# Minibinder mutations at the surface of Roseburia CnrH

The target is the RNA polymerase sigma factor CnrH from Roseburia, and the sequence used here may represent one domain of it.

Target sequence: MEDTAIIRLFQERSQQAIAELSQKYGKLCQSLSRRILNNEEDAKECVNDTWLGVWNSIPPQTPNPLVSYVCRITRNLSVKRLRHNMAAKRNSYYDVSLAELEECIPAAQEQEPWEEQEVTKVLERFLRELDTGSRVMFVKRYWYTESVAQIAETFGMKENSVSVKLMRLRKKLRKKLEKEGVVL

Starting binder, a three-helix design of 66 residues: MSDSSSSSESVRLKIRLFKAKMRGESVSSEEIDEAFEAFLEDRRKGKVSKSSQFTVKFLQGILDDL

This is the structural model for those sequences.
Amino acid sequence: MEDTAIIRLFQERSQQAIAELSQKYGKLCQSLSRRILNNEEDAKECVNDTWLGVWNSIPPQTPNPLVSYVCRITRNLSVKRLRHNMAAKRNSYYDVSLAELEECIPAAQEQEPWEEQEVTKVLERFLRELDTGSRVMFVKRYWYTESVAQIAETFGMKENSVSVKLMRLRKKLRKKLEKEGVVL
Amino acid sequence: MSDSSSSSESVRLKIRLFKAKMRGESVSSEEIDEAFEAFLEDRRKGKVSKSSQFTVKFLQGILDDL
């Protein structure tokens, strides 16, 4: 897909935008982040953060060339992750859980038990329906395992404000599960 | 023994604990951690789909915050 068409998908708030961007630039961003972090799993997480960074900035940004813009975001996030890793070495629990999860958002739906498919589908729909800032915050917290402090720094918010926002987002997910017929 | 029913038990347990916490029931952090370790073992055995891994990763993070 041409870069201008990818940018148009972001401007239209199409969920396909991230899929197209990652298909075209995923390997490049992975290579760049790996060189900074020396860790394939951390690089994978930074590349996923890159997709959300682009999602949050287009619109109103109209980058030209797109590749330079995407690489800058990847570099900045990779350096930030490196600093975090140096400060958070005692949190090895996250390394085990992250090493095992691949870029599978959202992989083709396999033949799953219907109970699992219910929750997965609601979770994917919930993320898709959130405003950009809320989606990035939720994904950073629960997919990328960023601390409340890191998220607060990124958003220019107080840590308590991030915690309250995350709590409200969890409540919103609960309501969506109920409305979509997931038996709680 | 068929692994398909046993491979889905750890994911079902995680979903059950998530639903219980969302209802406001008390679920100990030990139960949450045990369910996650069972999931990690199933994943190491190659018994967990990518879709299940996506779901459980989010649920584990949410459970840690509840």
């Amino acid at each position: 897909m041409e870069d201008t068409a990818i940018i148009r998908l972001f401007q239209e708030r199409s969920q396909q935008a991230i899929a197209e961007l990652s298909q075209k630039y995923g390997k490049l961003c992975q290579s760049l982040s790996r060189r900074i972090l020396n860790n394939e799993e951390d690089a994978k997480e930074c590349v996923n953060d890159t997709w959300l960074g682009v999602w949050n900035s287009i619109p109103p940004q109209t980058p030209n060339p797109l590749v330079s813009y995407v690489c800058r975001i990847t570099r900045n996030l990779s350096v930030k992750r490196l600093r975090h890793n140096m400060a958070a070495k005692r949190n090895s629990y996250y390394d085990v859980s992250l090493a095992e999860l691949e870029e599978c958002i959202p992989a083709a739906q396999e033949q799953e038990p219907w109970e699992e498919q219910e929750v997965t589908k609601v979770l994917e729909r919930f993320l898709r329906e959130l405003d950009t800032g809320s989606r990035v915050m939720f994904v950073k917290r629960y997919w990328y395992t960023e601390s409340v402090a890191q998220i607060a720094e990124t958003f220019g918010m107080k840590e308590n404000s991030v915690s309250v926002k995350l709590m409200r987002l969890r409540k919103k997910l609960r309501k969506k599960l109920e409305k979509e017929g997931v038996v709680l | 023994m068929s692994d398909s029913s046993s491979s889905s038990e750890s994911v079902r347990l995680k979903i059950r604990l998530f639903k219980a916490k969302m209802r406001g029931e008390s679920v100990s952090s030990e139960e949450i951690d045990e369910a996650f370790e069972a999931f990690l073992e199933d994943r190491r055995k190659g018994k967990v789909s990518k879709s299940s891994q996506f779901t459980v990763k989010f649920l584990q993070g949410i459970l840690d915050d509840l």

The site is largely helical and mixes hydrophobic and charged side chains. At the outset, binder helix 1 lies against target E116, L177 and L184, while helix 3 rests on target L123, F138, Y142 and W143. All structures and binding changes described here are computed, and none has been confirmed by measurement.

Mutations always refer to the binder. Each mutant is built on and compared with the baseline, the best design up to that point.

## Helix 1 and the interface margins

S26D/Q53E is predicted to strengthen binding and becomes the baseline. Position 26, in a loop, has no steady target contact as either residue, and E53 in helix 3 only grazes target W143. Elsewhere, binder K19 gains a salt bridge to target E118 and binder I15 meets target E115, while binder F54 leaves target W143. The contacts at the mutated positions do not explain the gain.

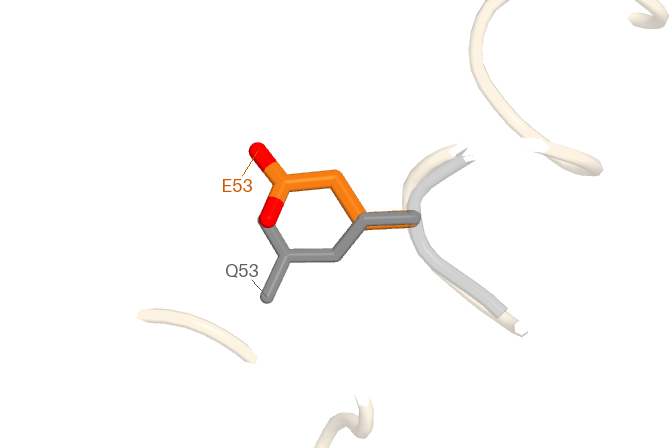
Q53E with the old binder laid onto the new pose, the old side chain gray and the new one orange; target residues, blue in the close-ups, are too distant to be drawn here. Here and below, any dashes link polar atoms that lie close in one sampled model; only those that persist from model to model count as bonds in the text.

Under F18Y/R23L/F54M, interaction with the target is expected to be disfavoured, and the baseline stands. In helix 1, Y18 loses the packing of phenylalanine on target L177, perhaps because its hydroxyl suits that nonpolar surface poorly. L23 still touches target L184 but cannot make arginine's hydrogen bond to its backbone. M54 in helix 3 gives up contacts including target L123 and L127, and lies on target C104, I105 and W143. The pose shifts and the salt bridge from binder K19 disappears, but no single mutation can be blamed.

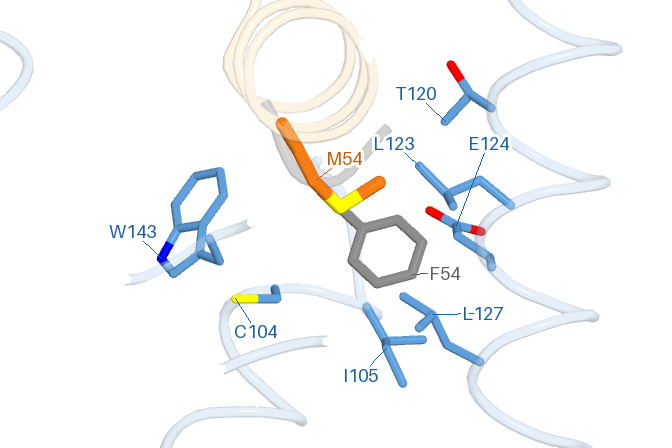
F54M among target C104, I105, L123, L127 and W143.

Once S8N/E41D is made, the modelled interaction is about the same, and the pair is not kept. In a loop, N8 packs on target P113, which serine only brushed. The shorter D41 in helix 2 loses a salt bridge to target R35. These changes may offset each other, or both may matter little.

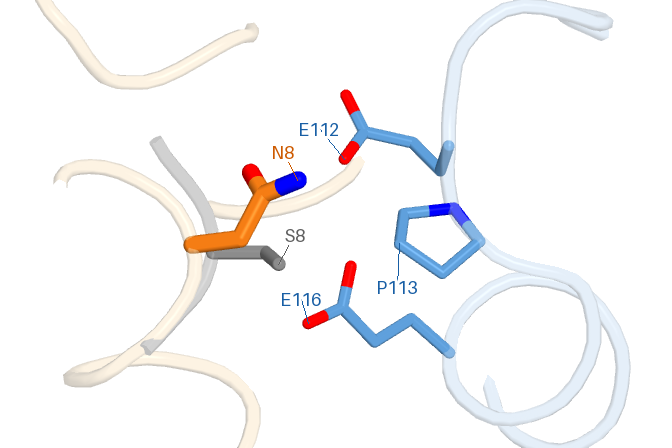
S8N near target E112, P113 and E116.

## Helix 3 and its surroundings

F54N strengthens predicted binding and is carried forward. Phenylalanine packed on a mostly hydrophobic patch including target L101, L123 and L127. Asparagine instead hydrogen-bonds to the backbone of target E103 and touches target P106 and W143. The pose shifts, letting binder S51 bond to the backbone of target A107 and binder F58 reach target P106. A small polar residue here may allow helix 3 to settle better against this target loop.

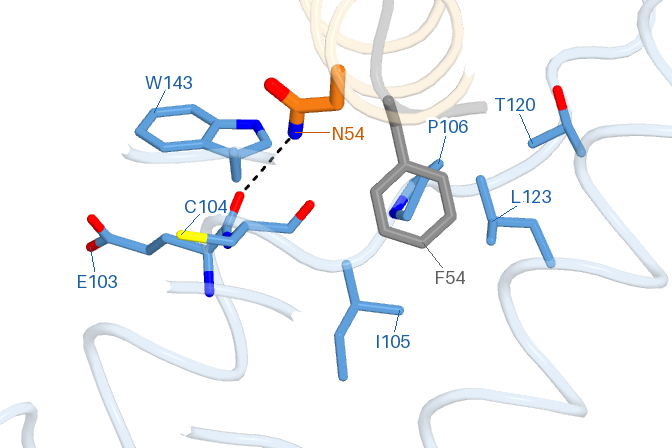
F54N with target E103, P106, L123 and W143.

Under E34D/L59N, interaction is predicted to be strongly disfavoured, so the pair is dropped. The mutant cannot be placed on the target with confidence. E34 in helix 2 only skimmed target L28, whereas L59 in helix 3 packed on target V119. Putting a polar amide at that hydrophobic contact is the likelier cause, though it is not tested alone.

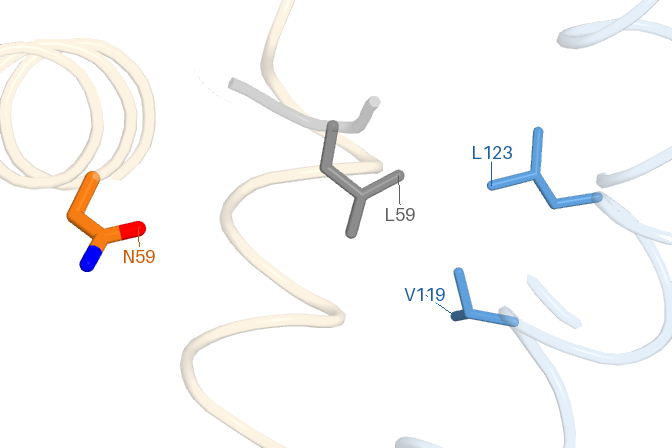
L59N laid onto the earlier design's pose, beside target V119 and L123.

Once L40A/S51K/L66M is made, the computed interaction is severely undermined, and the baseline is retained. A40 in helix 2 loses a faint contact with target R34, and the terminal M66 grazes target R170 as leucine did. K51 lies on target P106 and Q109 but lacks serine's bond to the A107 backbone. In the shifted pose, binder N54 and T55 lose their hydrogen bonds to target E103 and T120, with T55 turning to target E116. A long side chain at 51 may disturb the seating of helix 3.

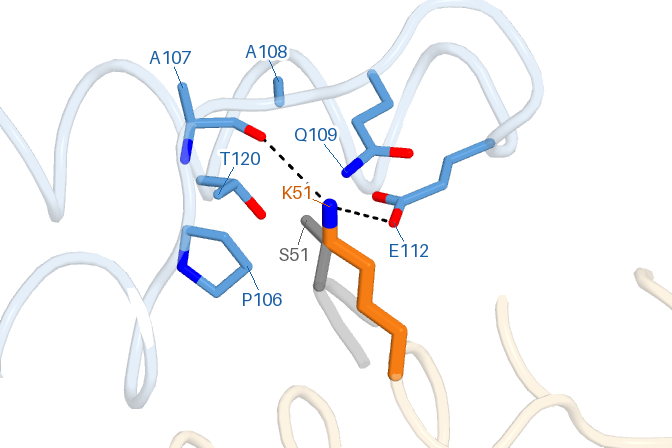
S51K beside target P106, A107 and Q109.

R43L/K50Y/N54W weakens predicted binding sharply and is set aside. Position 43 in helix 2 has no steady contact before or after. Y50 and W54 both hydrogen-bond to the backbone of target C104, and W54 reaches target L123 and L127, much as phenylalanine did. However, the pose moves, and binder S51 and F58 lose their contacts with target A107 and P106. The added aromatic packing apparently does not repay this rearrangement.

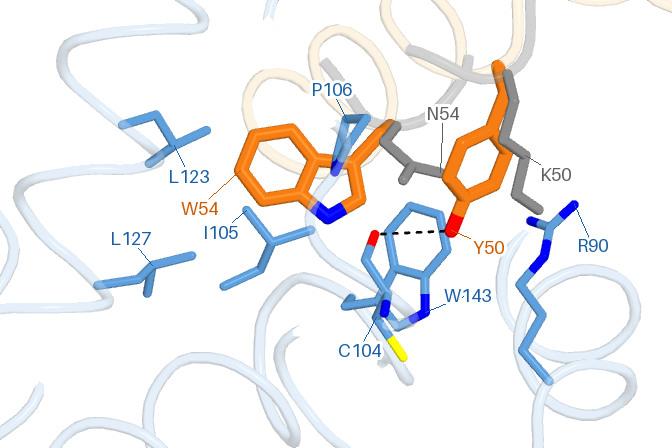
N54W and K50Y with target C104, P106, L123, L127 and W143.

Under S6L, the modelled interaction is essentially unaffected, and serine stays. Leucine adds packing on target Q111 from a loop position that had no steady contact. A peripheral contact with a polar side chain probably contributes little.

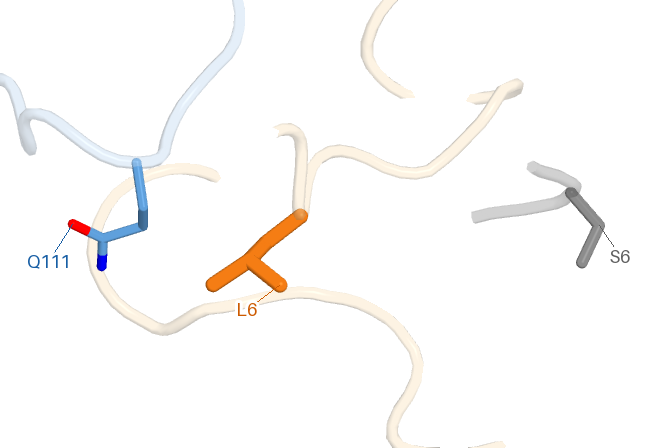
S6L near target Q111, with the old binder laid onto the new pose.

Once N54P is made, the predicted interaction is greatly undermined, and asparagine is kept. Proline still touches target P106 and W143 but cannot donate a hydrogen bond to target E103. The pose shifts, and binder S51 trades the backbone of target A107 for target E112. Proline may also distort helix 3, so small size alone seems insufficient at 54.

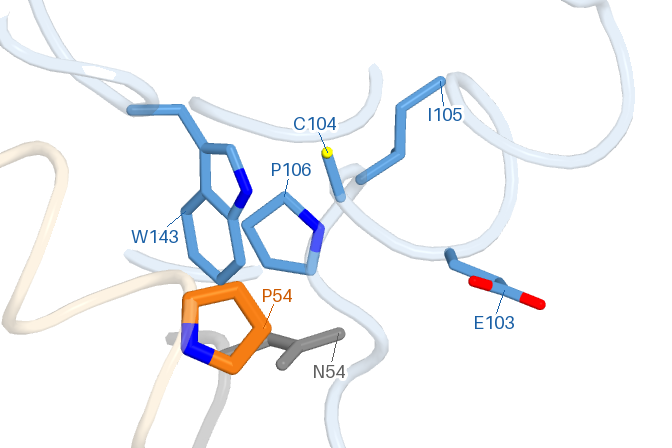
N54P beside target E103, P106 and W143.

K57F/F58L/G61A is computed to strengthen binding and becomes the baseline. All three positions lie in helix 3. Lysine 57 rested on target W143, whereas F57 reaches a hydrophobic patch of target I36, V79 and L82. L58 keeps target P106, L123 and Y142 from the wider footprint of phenylalanine. A61 packs on target Y142, which glycine hardly reached, and alanine also tends to stabilise helices.

Helix 2 now engages as well, with binder D33 hydrogen-bonded to target S68 and binder F36 on target L32. Binder N54 leaves target E103 and P106 and bonds to target R83. The broader interface plausibly explains the gain, which belongs to the three mutations jointly.

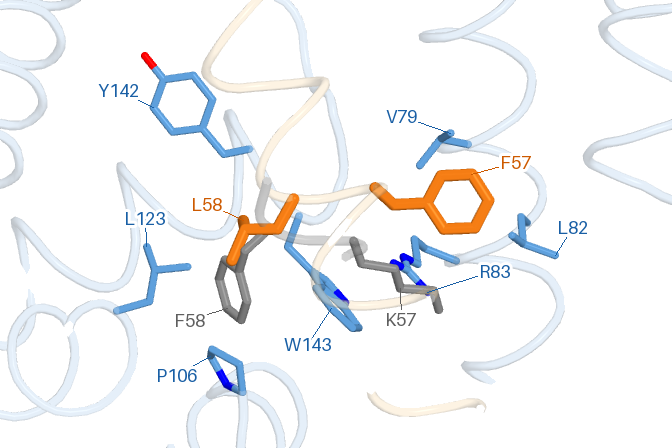
F58L and K57F with target V79, L82, P106, L123 and Y142.

## Helix 2

Under R43H, interaction is expected to be strongly disfavoured, so arginine remains. In this baseline, R43 hydrogen-bonds to the backbone of target R35 and I36, while the shorter histidine makes no steady contact. Binder F36 and L40 also lose their packing on target L32 and I36, respectively. This suggests that arginine's reach and hydrogen-bond donors now hold helix 2 in place.

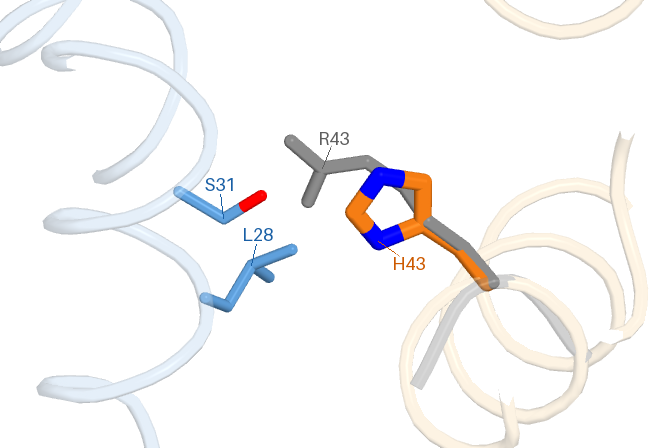
R43H near target L28 and S31, with the old binder laid onto the new pose.

Once S6H/L40F is made, the modelled interaction is severely undermined, and neither mutation is kept. H6 loses only faint contacts with the target loop from Q111 to P113. L40 packed on target R35 and I36, whereas F40 extends to target I36, V79 and L82, the patch used by binder F57. Binder D33 and F36 lose their contacts with target S68, L32 and R75. The larger ring may crowd that patch and displace helix 2.

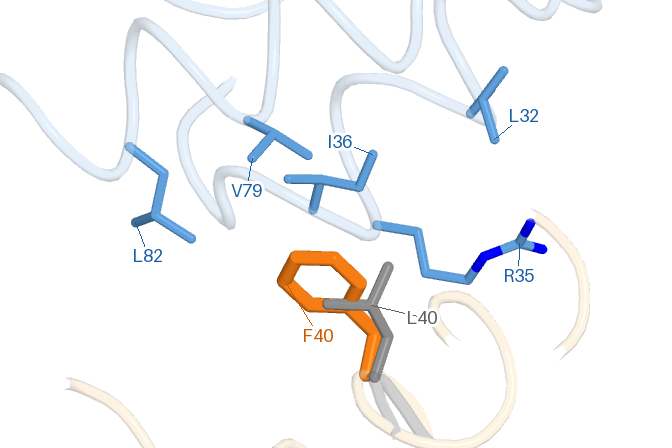
L40F among target L32, R35, I36, V79 and L82.

F36D weakens predicted binding and is discarded. Phenylalanine packed on target L32 and R75. Aspartate forms a salt bridge with target R75 but leaves L32, and binder D33 loses its bond to target S68. The new charge pair seems a poor substitute for the nonpolar surface of the ring.

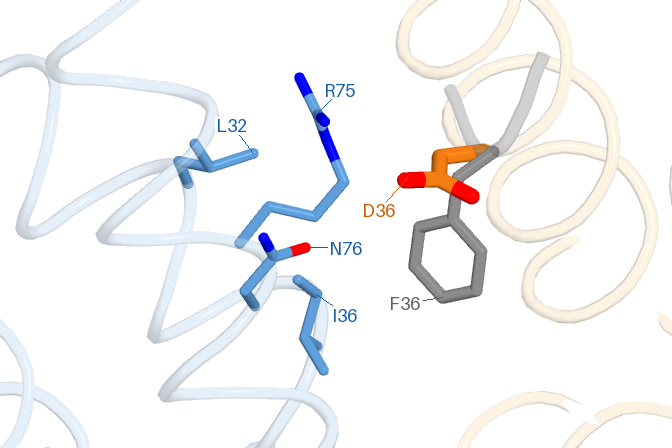
F36D with target L32, I36, R75 and N76.

## Packing and polar contacts of helices 3 and 2

Under L58E, the computed interaction is strongly disfavoured, and leucine stays. No reliable placement emerges for this mutant. Leucine sat among target P106, L123 and Y142, where a carboxylate would probably shed water without finding a compensating charge.

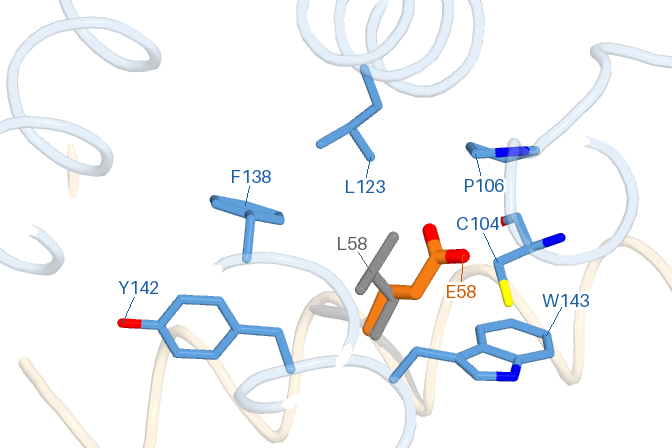
L58E laid onto the earlier design's pose, among target P106, L123, F138 and Y142.

Once N54D/L59K is made, the predicted interaction is greatly undermined, and the baseline is unchanged. The binding arrangement is again too uncertain to assign new contacts. N54 bonded to target R83, which aspartate could in principle also do, while lysine replaces the leucine on target V119. Both mutants with a polar residue at 59 fare very poorly, which points to that position without isolating it.

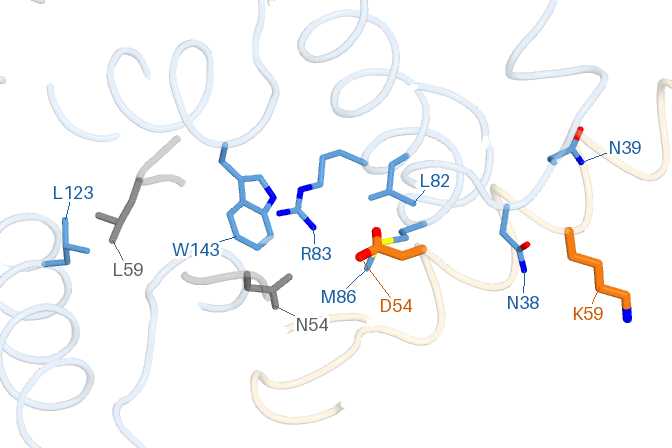
L59K and N54D laid onto the earlier design's pose, near target R83, L123 and W143.

D33N/R43V is predicted to weaken binding and is not adopted. In helix 2, N33 touches target P65 in place of aspartate's hydrogen bond to target S68. V43 cannot make arginine's hydrogen bonds and only brushes target L32 and R35. Binder F36 and L40 find other partners, and binder E37 loses its salt bridge to target R35. Helix 2 appears to slip when these polar anchors are replaced.

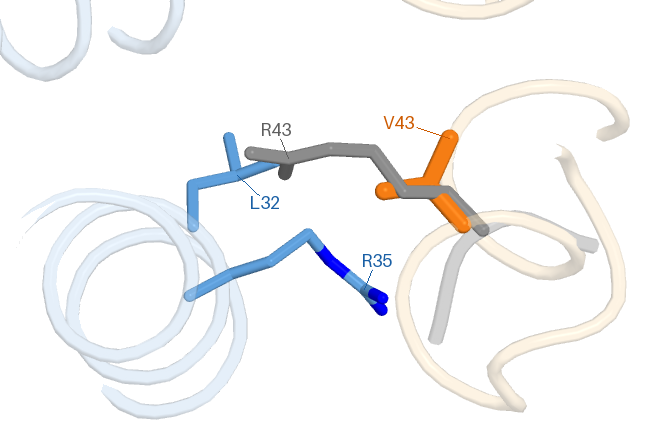
R43V near target L32 and R35, with the old binder laid onto the new pose.

## The complete interface

The best design carries S26D/Q53E/F54N/K57F/F58L/G61A. Its predicted binding is far better than that of the starting design, and its interface is modelled with confidence.

Final sequence: MSDSSSSSESVRLKIRLFKAKMRGEDVSSEEIDEAFEAFLEDRRKGKVSKSSENTVFLLQAILDDL

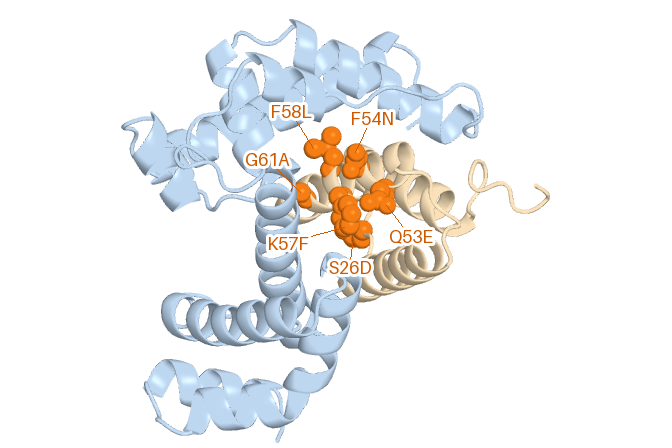
The whole final complex, with the target pale blue, the binder pale orange and side chains that differ from the start shown as orange spheres.

The predictions favour a hydrophobic face on helix 3, with binder F57 on target I36, V79 and L82, binder L58 on target L123 and Y142, and binder L59 on target V119. Binder A61 and I62 add packing on target Y142. Next to this face, they favour small hydrogen-bonding residues, asparagine at 54 and serine at 51, although the evidence for serine comes from a combined mutant.

On helix 2, the predictions favour an aromatic ring at 36, probably leucine at 40, and arginine at 43 to reach the backbone of target R35 and I36. Helix 1 offers F18 and M22 to target L177, and K19 to target E118. Binder D65 forms salt bridges with target R72, R141 and R170. These helix 1 and D65 contacts are present in the model but are not tested individually.

The predictions argue against charge at 36 or 58, proline at 54 and shorter residues at 43. Less directly, they also argue against polar residues at 59 and large rings at 40 or 54. For this target, an added contact seems of little use if it displaces helix 2 or helix 3.